# Fitting a nanobody to the 14 kDa subunit of replication protein A

How does a binder cover a surface where oily side chains sit right beside charged ones? Burying nonpolar groups is generally favorable, but taking water away from a charge is costly unless a partner replaces it. A largely helical site on the replication protein A 14 kDa subunit from Scleractinia, the stony corals, poses this problem.

Target sequence: MEAPRVNASMLTQYSGKTVCLVGNVTEISSNGAELKLMACDHKVVKVTLDVPLDEKLQGAVEVIGRVENNCSLSGHRIIPYSNDFDLDAYSQAVSLAADFPEIFGSTQLNGFGH

Starting nanobody (VHH): EVQLVESGGRLVRTGGSLRLSCAASGFTSRILAMGWFRQAPGKEREVVAAIPLFFDLTTHASFVKGRFTISRDNAKNTVYLQMNSLKPEDTAVYYCAAFAAPPPGSREHPIYWGQGTQVTVSS

Structure prediction before any mutation:
Amino acid sequence: MEAPRVNASMLTQYSGKTVCLVGNVTEISSNGAELKLMACDHKVVKVTLDVPLDEKLQGAVEVIGRVENNCSLSGHRIIPYSNDFDLDAYSQAVSLAADFPEIFGSTQLNGFGH
Amino acid sequence: EVQLVESGGRLVRTGGSLRLSCAASGFTSRILAMGWFRQAPGKEREVVAAIPLFFDLTTHASFVKGRFTISRDNAKNTVYLQMNSLKPEDTAVYYCAAFAAPPPGSREHPIYWGQGTQVTVSS
Repeated sequence: MEAPRVNASMLTQYSGKTVCLVGNVTEISSNGAELKLMACDHKVVKVTLDVPLDEKLQGAVEVIGRVENNCSLSGHRIIPYSNDFDLDAYSQAVSLAADFPEIFGSTQLNGFGH
Repeated sequence: EVQLVESGGRLVRTGGSLRLSCAASGFTSRILAMGWFRQAPGKEREVVAAIPLFFDLTTHASFVKGRFTISRDNAKNTVYLQMNSLKPEDTAVYYCAAFAAPPPGSREHPIYWGQGTQVTVSS
């Protein structure tokens, strides 16, 4: 079962759950154990990694991790995307899916329609 | 303006198969997802299957699970609905829909509809 795909603005709804978040890397800590992602809506999300990075990442990355109470992520997996990835269009598609869960068939939380 | 052209609907026998296609053209904003809906006489239009165009998740309504498969051609803005093991209750007009990015200043996702293609399943 894949983790639900979310935008940064949705993280408060997913505390304690594992999600998939995509954003641009803006910072990586010196020891590689933390990074910051900038979402399409310009929100910054802190990600703490189980295994520190041993290489530089830039551009759009996908992080699979658990949402902490402070809306940071405890990341299990990072997948870099190509340099030409259209993050804005991706984020709009995630928002569309969240707005129409009956169409896009997910276990999305109660953000729909009201 | 976005135009959606469905094709492939026809009369088939129970147990038969059909493949519907829908080509999108003329769009000025990004299409984020496409899907198939159907409307039988006297019933409301209902979702059959949908596919977001930027990630690998597809959805199918429970009543078609295992029988229908939505797919896309990444190069052509075209989606397909493969329909197997057809039953008389699948008789309906099938509509293609496209969900577009909102225009600047709006949060509404425009939805574009095709003209529909008739699928009739006989005993």

All structures and shifts in binding described here are computed, not measured. Residues are numbered sequentially along each chain, without an antibody numbering scheme. Each variant is built on and compared with the baseline, the best design so far.

## 1. F55H

Can F55H be regarded as beneficial for engaging the target? No, it is predicted to be detrimental. In the binder's CDR2 loop, F55 rests against target Y90 and A93. Histidine is smaller and more polar, so it may suit this patch less well, although the variant has no reliable pose to inspect. F55 stays.

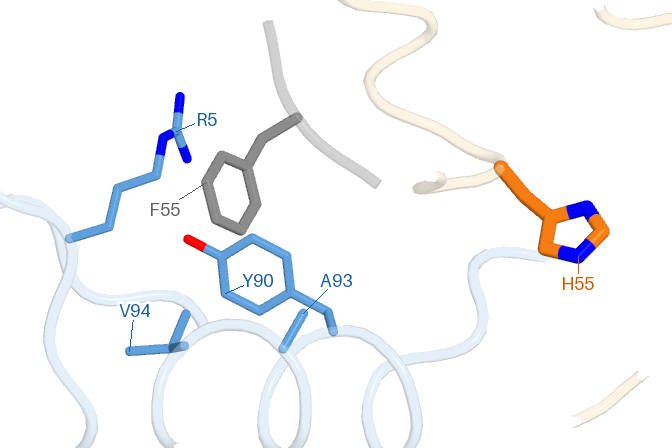
F55H is laid onto the baseline pose, with the old side chain in gray, the new one in orange and target R5, Y90, A93 and V94 in blue. Only one of the repeated predictions is pictured each time, with dashes for its possible hydrogen bonds; only those that persist from model to model count as bonds in the text.

## 2. H109F

Would passing over H109F mean missing a better binder? Yes, it is predicted to bind better. In CDR3, H109 touches target L96, whereas phenylalanine reaches both S95 and L96. The pose shifts, and binder F54 picks up target Y90. A nonpolar ring is plausibly a better neighbor for leucine. H109F enters the baseline.

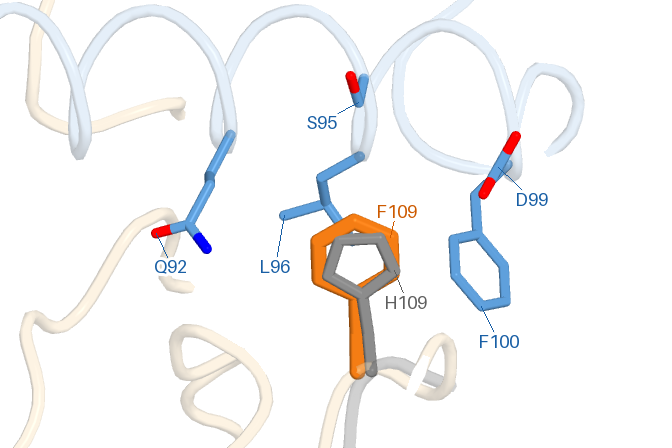
H109F is shown with target S95, L96, D99 and F100.

## 3. F109M

Is F109M a gain or a loss for binding? The prediction is a loss. Methionine keeps the contact with target L96 but gives up S95 as the pose moves. A flexible chain may cover this stretch of helix less well than a flat ring. F109 stays.

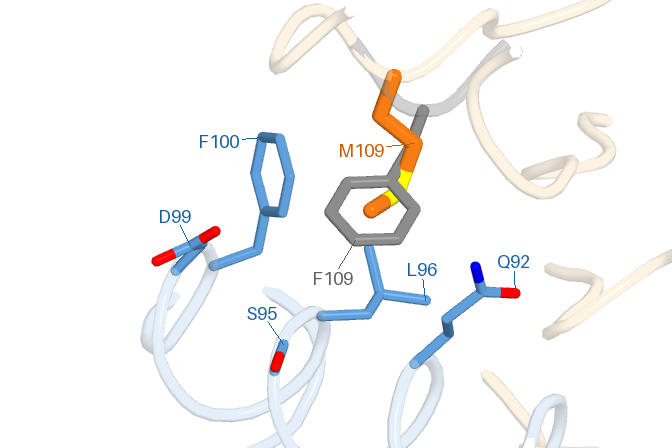
F109M is shown with target S95, L96, D99 and F100.

## 4. F55L/L57E/F109R

Does binding survive F55L/L57E/F109R intact? No, it is predicted to weaken. In this baseline, F55 touches target R5, Y90, A93 and V94, and leucine retains only R5. Binder position 57, also in CDR2, has no stable partner before or after. R109 keeps target S95 and L96 and adds a salt bridge to D99, in a shifted pose.

Lost packing at position 55 may outweigh the new charge pair, but the changes cannot be judged separately. None is carried forward.

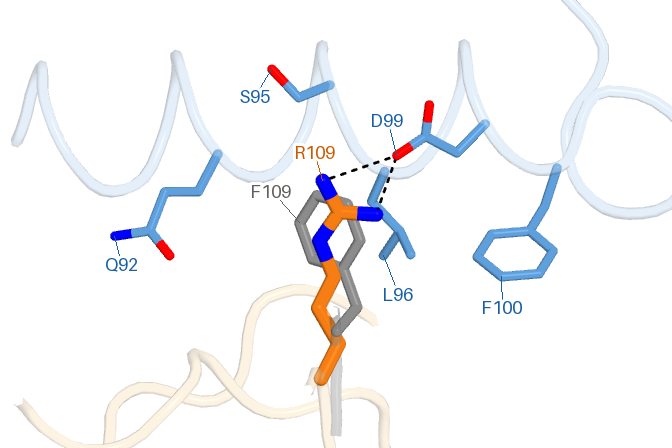
F109R is shown with target S95, L96 and D99.

## 5. F99L

What is expected of affinity with F99L? A large decrease. Binder F99, in CDR3, lies against the nonpolar cluster of target L96, I103 and F104. With leucine, no dependable pose emerges. Being oily is apparently not enough here, and the ring's size and shape probably matter. F99 stays.

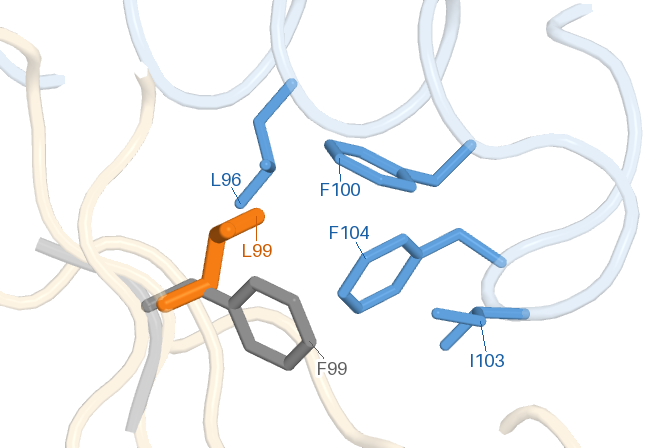
F99L is laid onto the baseline pose beside target L96, F100, I103 and F104.

## 6. A50W

Does A50W count as beneficial for engaging the target? No, it is computed to be highly detrimental. A50, in CDR2, meets target F104 with just a methyl group. The tryptophan variant cannot be placed with confidence, perhaps because its bulk takes the space that the target's ring needs. A50 stays.

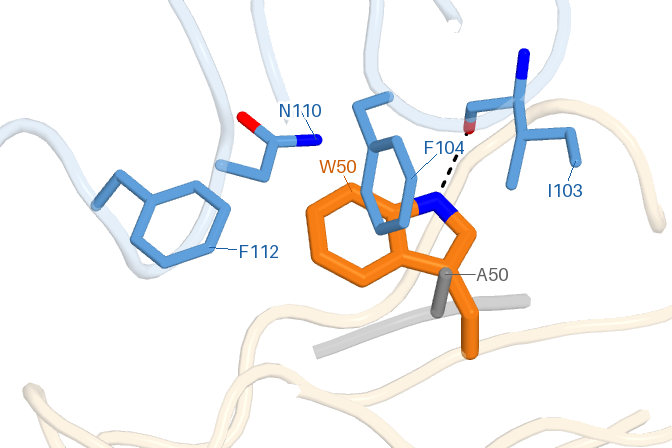
A50W is shown with target I103, F104, N110 and F112.

## 7. A33E

Would leaving out A33E mean missing a better binder? No, predicted binding declines sharply. A33, in CDR1, also touches target F104, and the variant finds no convincing pose. Glutamate brings both length and charge beside a nonpolar ring, and either could be responsible. A33 stays.

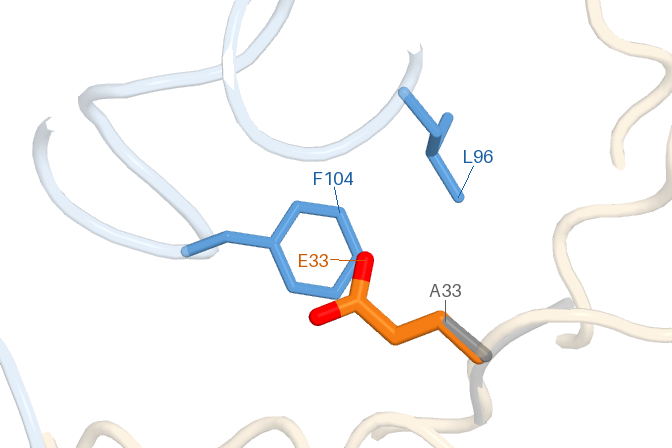
A33E is laid onto the baseline pose beside target L96 and F104.

## 8. A33L

Does A33L amount to a gain or a loss? A large loss is predicted. Leucine is chemically compatible with alanine's partner, target F104, yet the pose is again uncertain. Since charged and nonpolar replacements both fare badly, size is the likely limit. The baseline stands.

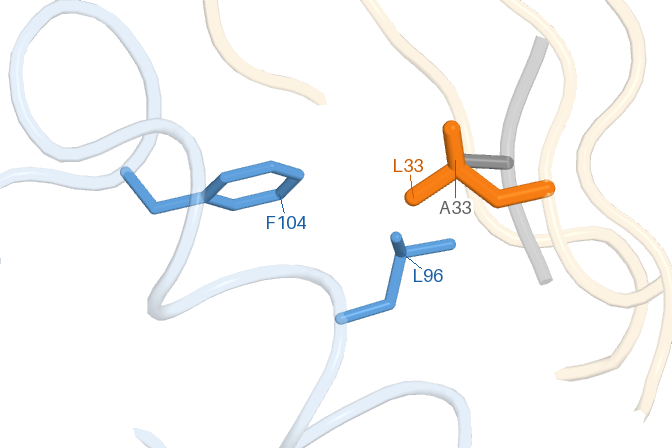
A33L is shown with target L96 and F104.

## 9. P52V/L57E/A101R

Does binding come through P52V/L57E/A101R intact? Yes, and it is predicted to improve. In CDR2, V52 keeps proline's contact with target F104, while E57 forms a salt bridge to target R5 where leucine had no lasting partner. In CDR3, A101 only grazes target Q92. Arginine there pairs with target D86 and D88, lies along A89 and Q92, and hydrogen bonds to Q92.

The pose shifts too. Binder F54 gains target F85, and binder T59 gains a hydrogen bond to the backbone of target F104, while binder R30 loses target D86 and A89. Arginine's match to the acidic patch is an appealing explanation, but no variant isolates it. All three changes enter the baseline.

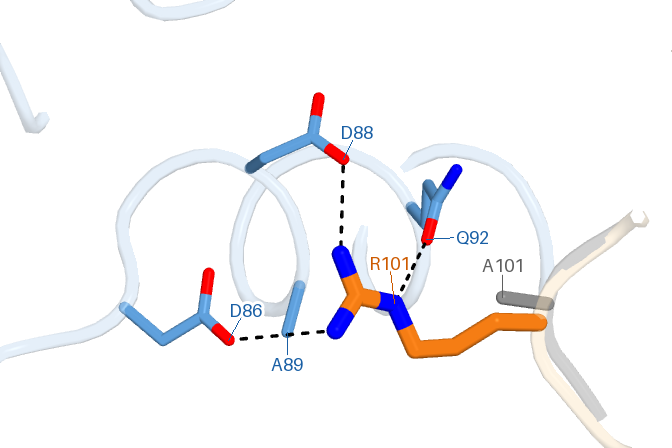
A101R is shown with target D86, D88, A89 and Q92.

## 10. F55Y/P102L/F109D

How is affinity expected to respond to F55Y/P102L/F109D? With a decrease. Y55 keeps target R5, Y90 and V94 but loses A93. In CDR3, L102 loses proline's faint touch on target Q92, and D109 holds none of phenylalanine's contacts with target S95, L96 and F100. Binder P110 reaches target F100, but binder E57 parts from target R5.

Replacing a ring with an acid near target D99 is a plausible cost, though the other changes may contribute. The baseline stands.

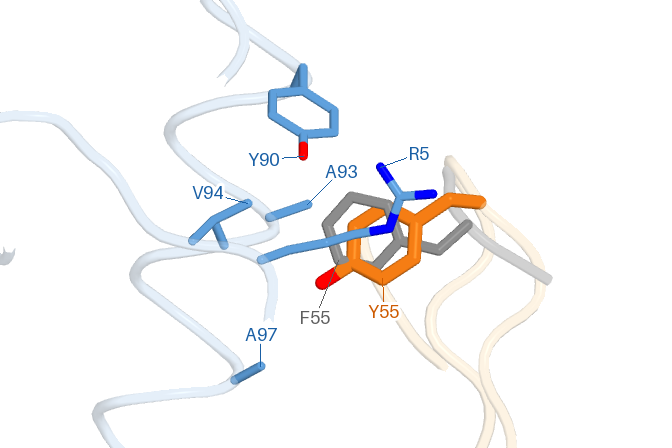
F55Y is shown with target R5, Y90, A93 and V94.

## 11. T59W

Can T59W be considered beneficial? No, it is modelled as detrimental to binding. T59, in CDR2, sits against target F104 and hydrogen bonds to its backbone. Tryptophan trades both interactions for contact with target I103, which seems too little compensation. T59 stays.

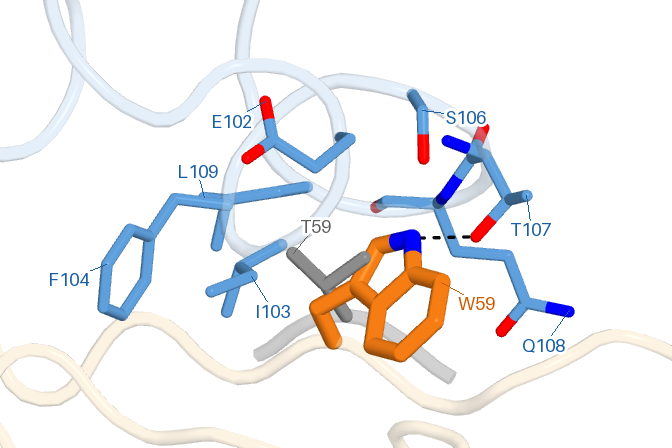
T59W is shown with target E102, I103, F104 and S106.

## 12. F55N

Would skipping F55N mean overlooking a better binder? No, computed binding declines. Asparagine makes no lasting contact where phenylalanine spans target R5, Y90, A93 and V94. Elsewhere, binder R101 lets go of target Q92, binder F109 gains target D99, and the hydrogen bond from binder T59 moves from the backbone of target F104 to that of I103. As with histidine, a smaller, more polar side chain seems ill suited to this patch. F55 stays.

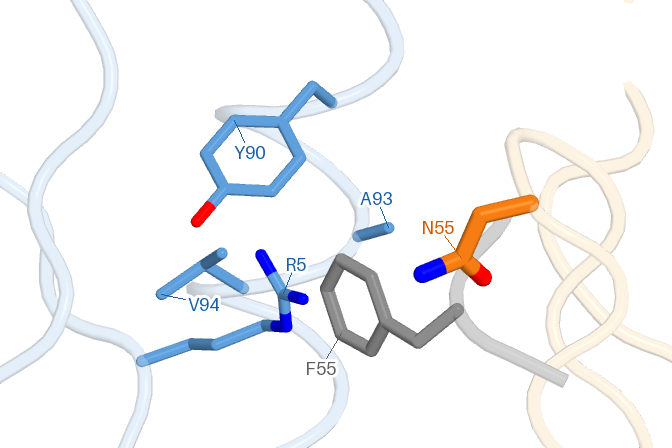
F55N is shown with target R5, Y90, A93 and V94.

## 13. L32V/P102E/F109I

Is L32V/P102E/F109I a gain or a loss for binding? The prediction is a heavy loss. In the baseline, L32 of CDR1 touches target Q92, A93 and L96, binder P102 brushes target Q92, and binder F109 covers target S95, L96 and F100. Shrinking two neighbors of target L96 while adding an acid could all hurt, but the variant gives no trustworthy pose, so contacts cannot settle the cause. None of these changes is kept.

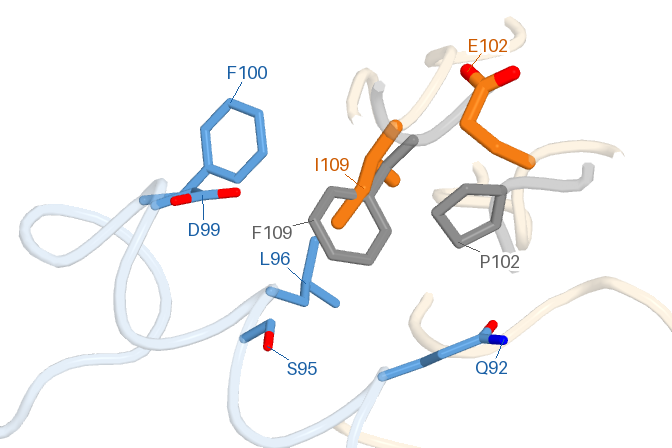
F109I and P102E are shown with target Q92, S95, L96, D99 and F100.

## 14. F99V

Does binding survive F99V intact? No, it is predicted to weaken greatly. Valine still touches target L96 and F104 but no longer reaches I103. The pose shifts, and binder V52 and T59 both lose target F104, including the backbone hydrogen bond. Together with F99L, this suggests that the ring helps seat the surrounding interface. F99 stays.

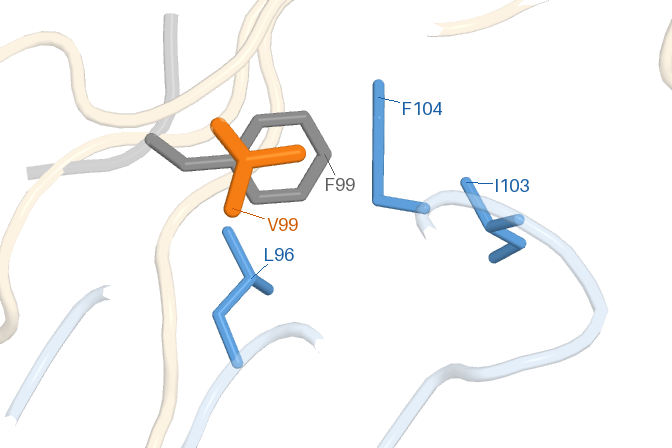
F99V is shown with target L96, I103 and F104.

## 15. A33V

What is the expected effect of A33V on affinity? A steep decrease. Valine contacts target L96 in place of F104. Binder T59 loses its hydrogen bond to target F104, binder R101 its packing against target Q92, and binder F109 its contact with target S95. Even modest added bulk appears to disturb the fit, consistent with the glutamate and leucine variants. A33 stays.

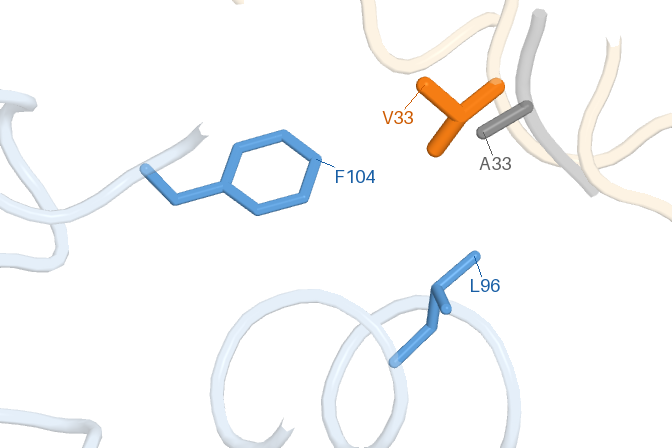
A33V is shown with target L96 and F104.

## 16. F55W

Can F55W be regarded as beneficial for engaging the target? Yes, it is predicted to be beneficial. Tryptophan touches the same target residues as phenylalanine: R5, Y90, A93 and V94. Meanwhile, binder F54 loses target D86, binder E57 loses its salt bridge to target R5, and binder T59 loses its hydrogen bond to target F104. These contacts alone do not explain the gain, though the broader ring may cover the same patch more fully. F55W enters the baseline.

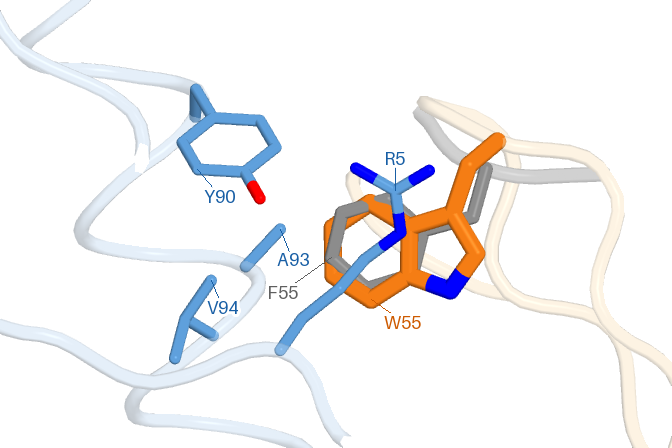
F55W is shown with target R5, Y90, A93 and V94.

## The resulting design

The best design overall carries P52V/F55W/L57E/A101R/H109F. Its interface is modelled with confidence, and it is predicted to bind far better than the start.

Final sequence: EVQLVESGGRLVRTGGSLRLSCAASGFTSRILAMGWFRQAPGKEREVVAAIVLFWDETTHASFVKGRFTISRDNAKNTVYLQMNSLKPEDTAVYYCAAFARPPPGSREFPIYWGQGTQVTVSS

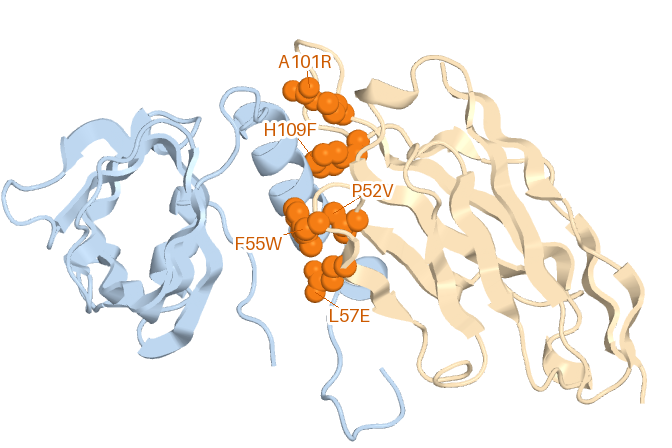
The whole final complex shows the target in pale blue and the binder in pale orange, with side chains that differ from the start as orange spheres.

## What this target wants from a binder

The predictions favor aromatic side chains at three binder positions. Tryptophan does best of those tried at 55, over target R5, Y90, A93 and V94. Phenylalanine is preferred at 99, against target L96, I103 and F104, and at 109, beside target S95 and L96. Binder L32 and F54 extend the nonpolar surface, and framework residues F37 and V47 meet target I103.

Around target F104, the predictions favor compact binder residues: alanine at 33 and 50, and threonine at 59. Binder R101 complements target D86 and Q92, but its support comes only jointly with binder V52 and E57. That glutamate ends up near the like charge of target E2, so its own value is uncertain.

The changes to avoid most, on these predictions, are added bulk at binder positions 33 or 50 and a smaller aliphatic side chain at 99. Smaller polar residues at 55 and tryptophan at 59 are also disfavored.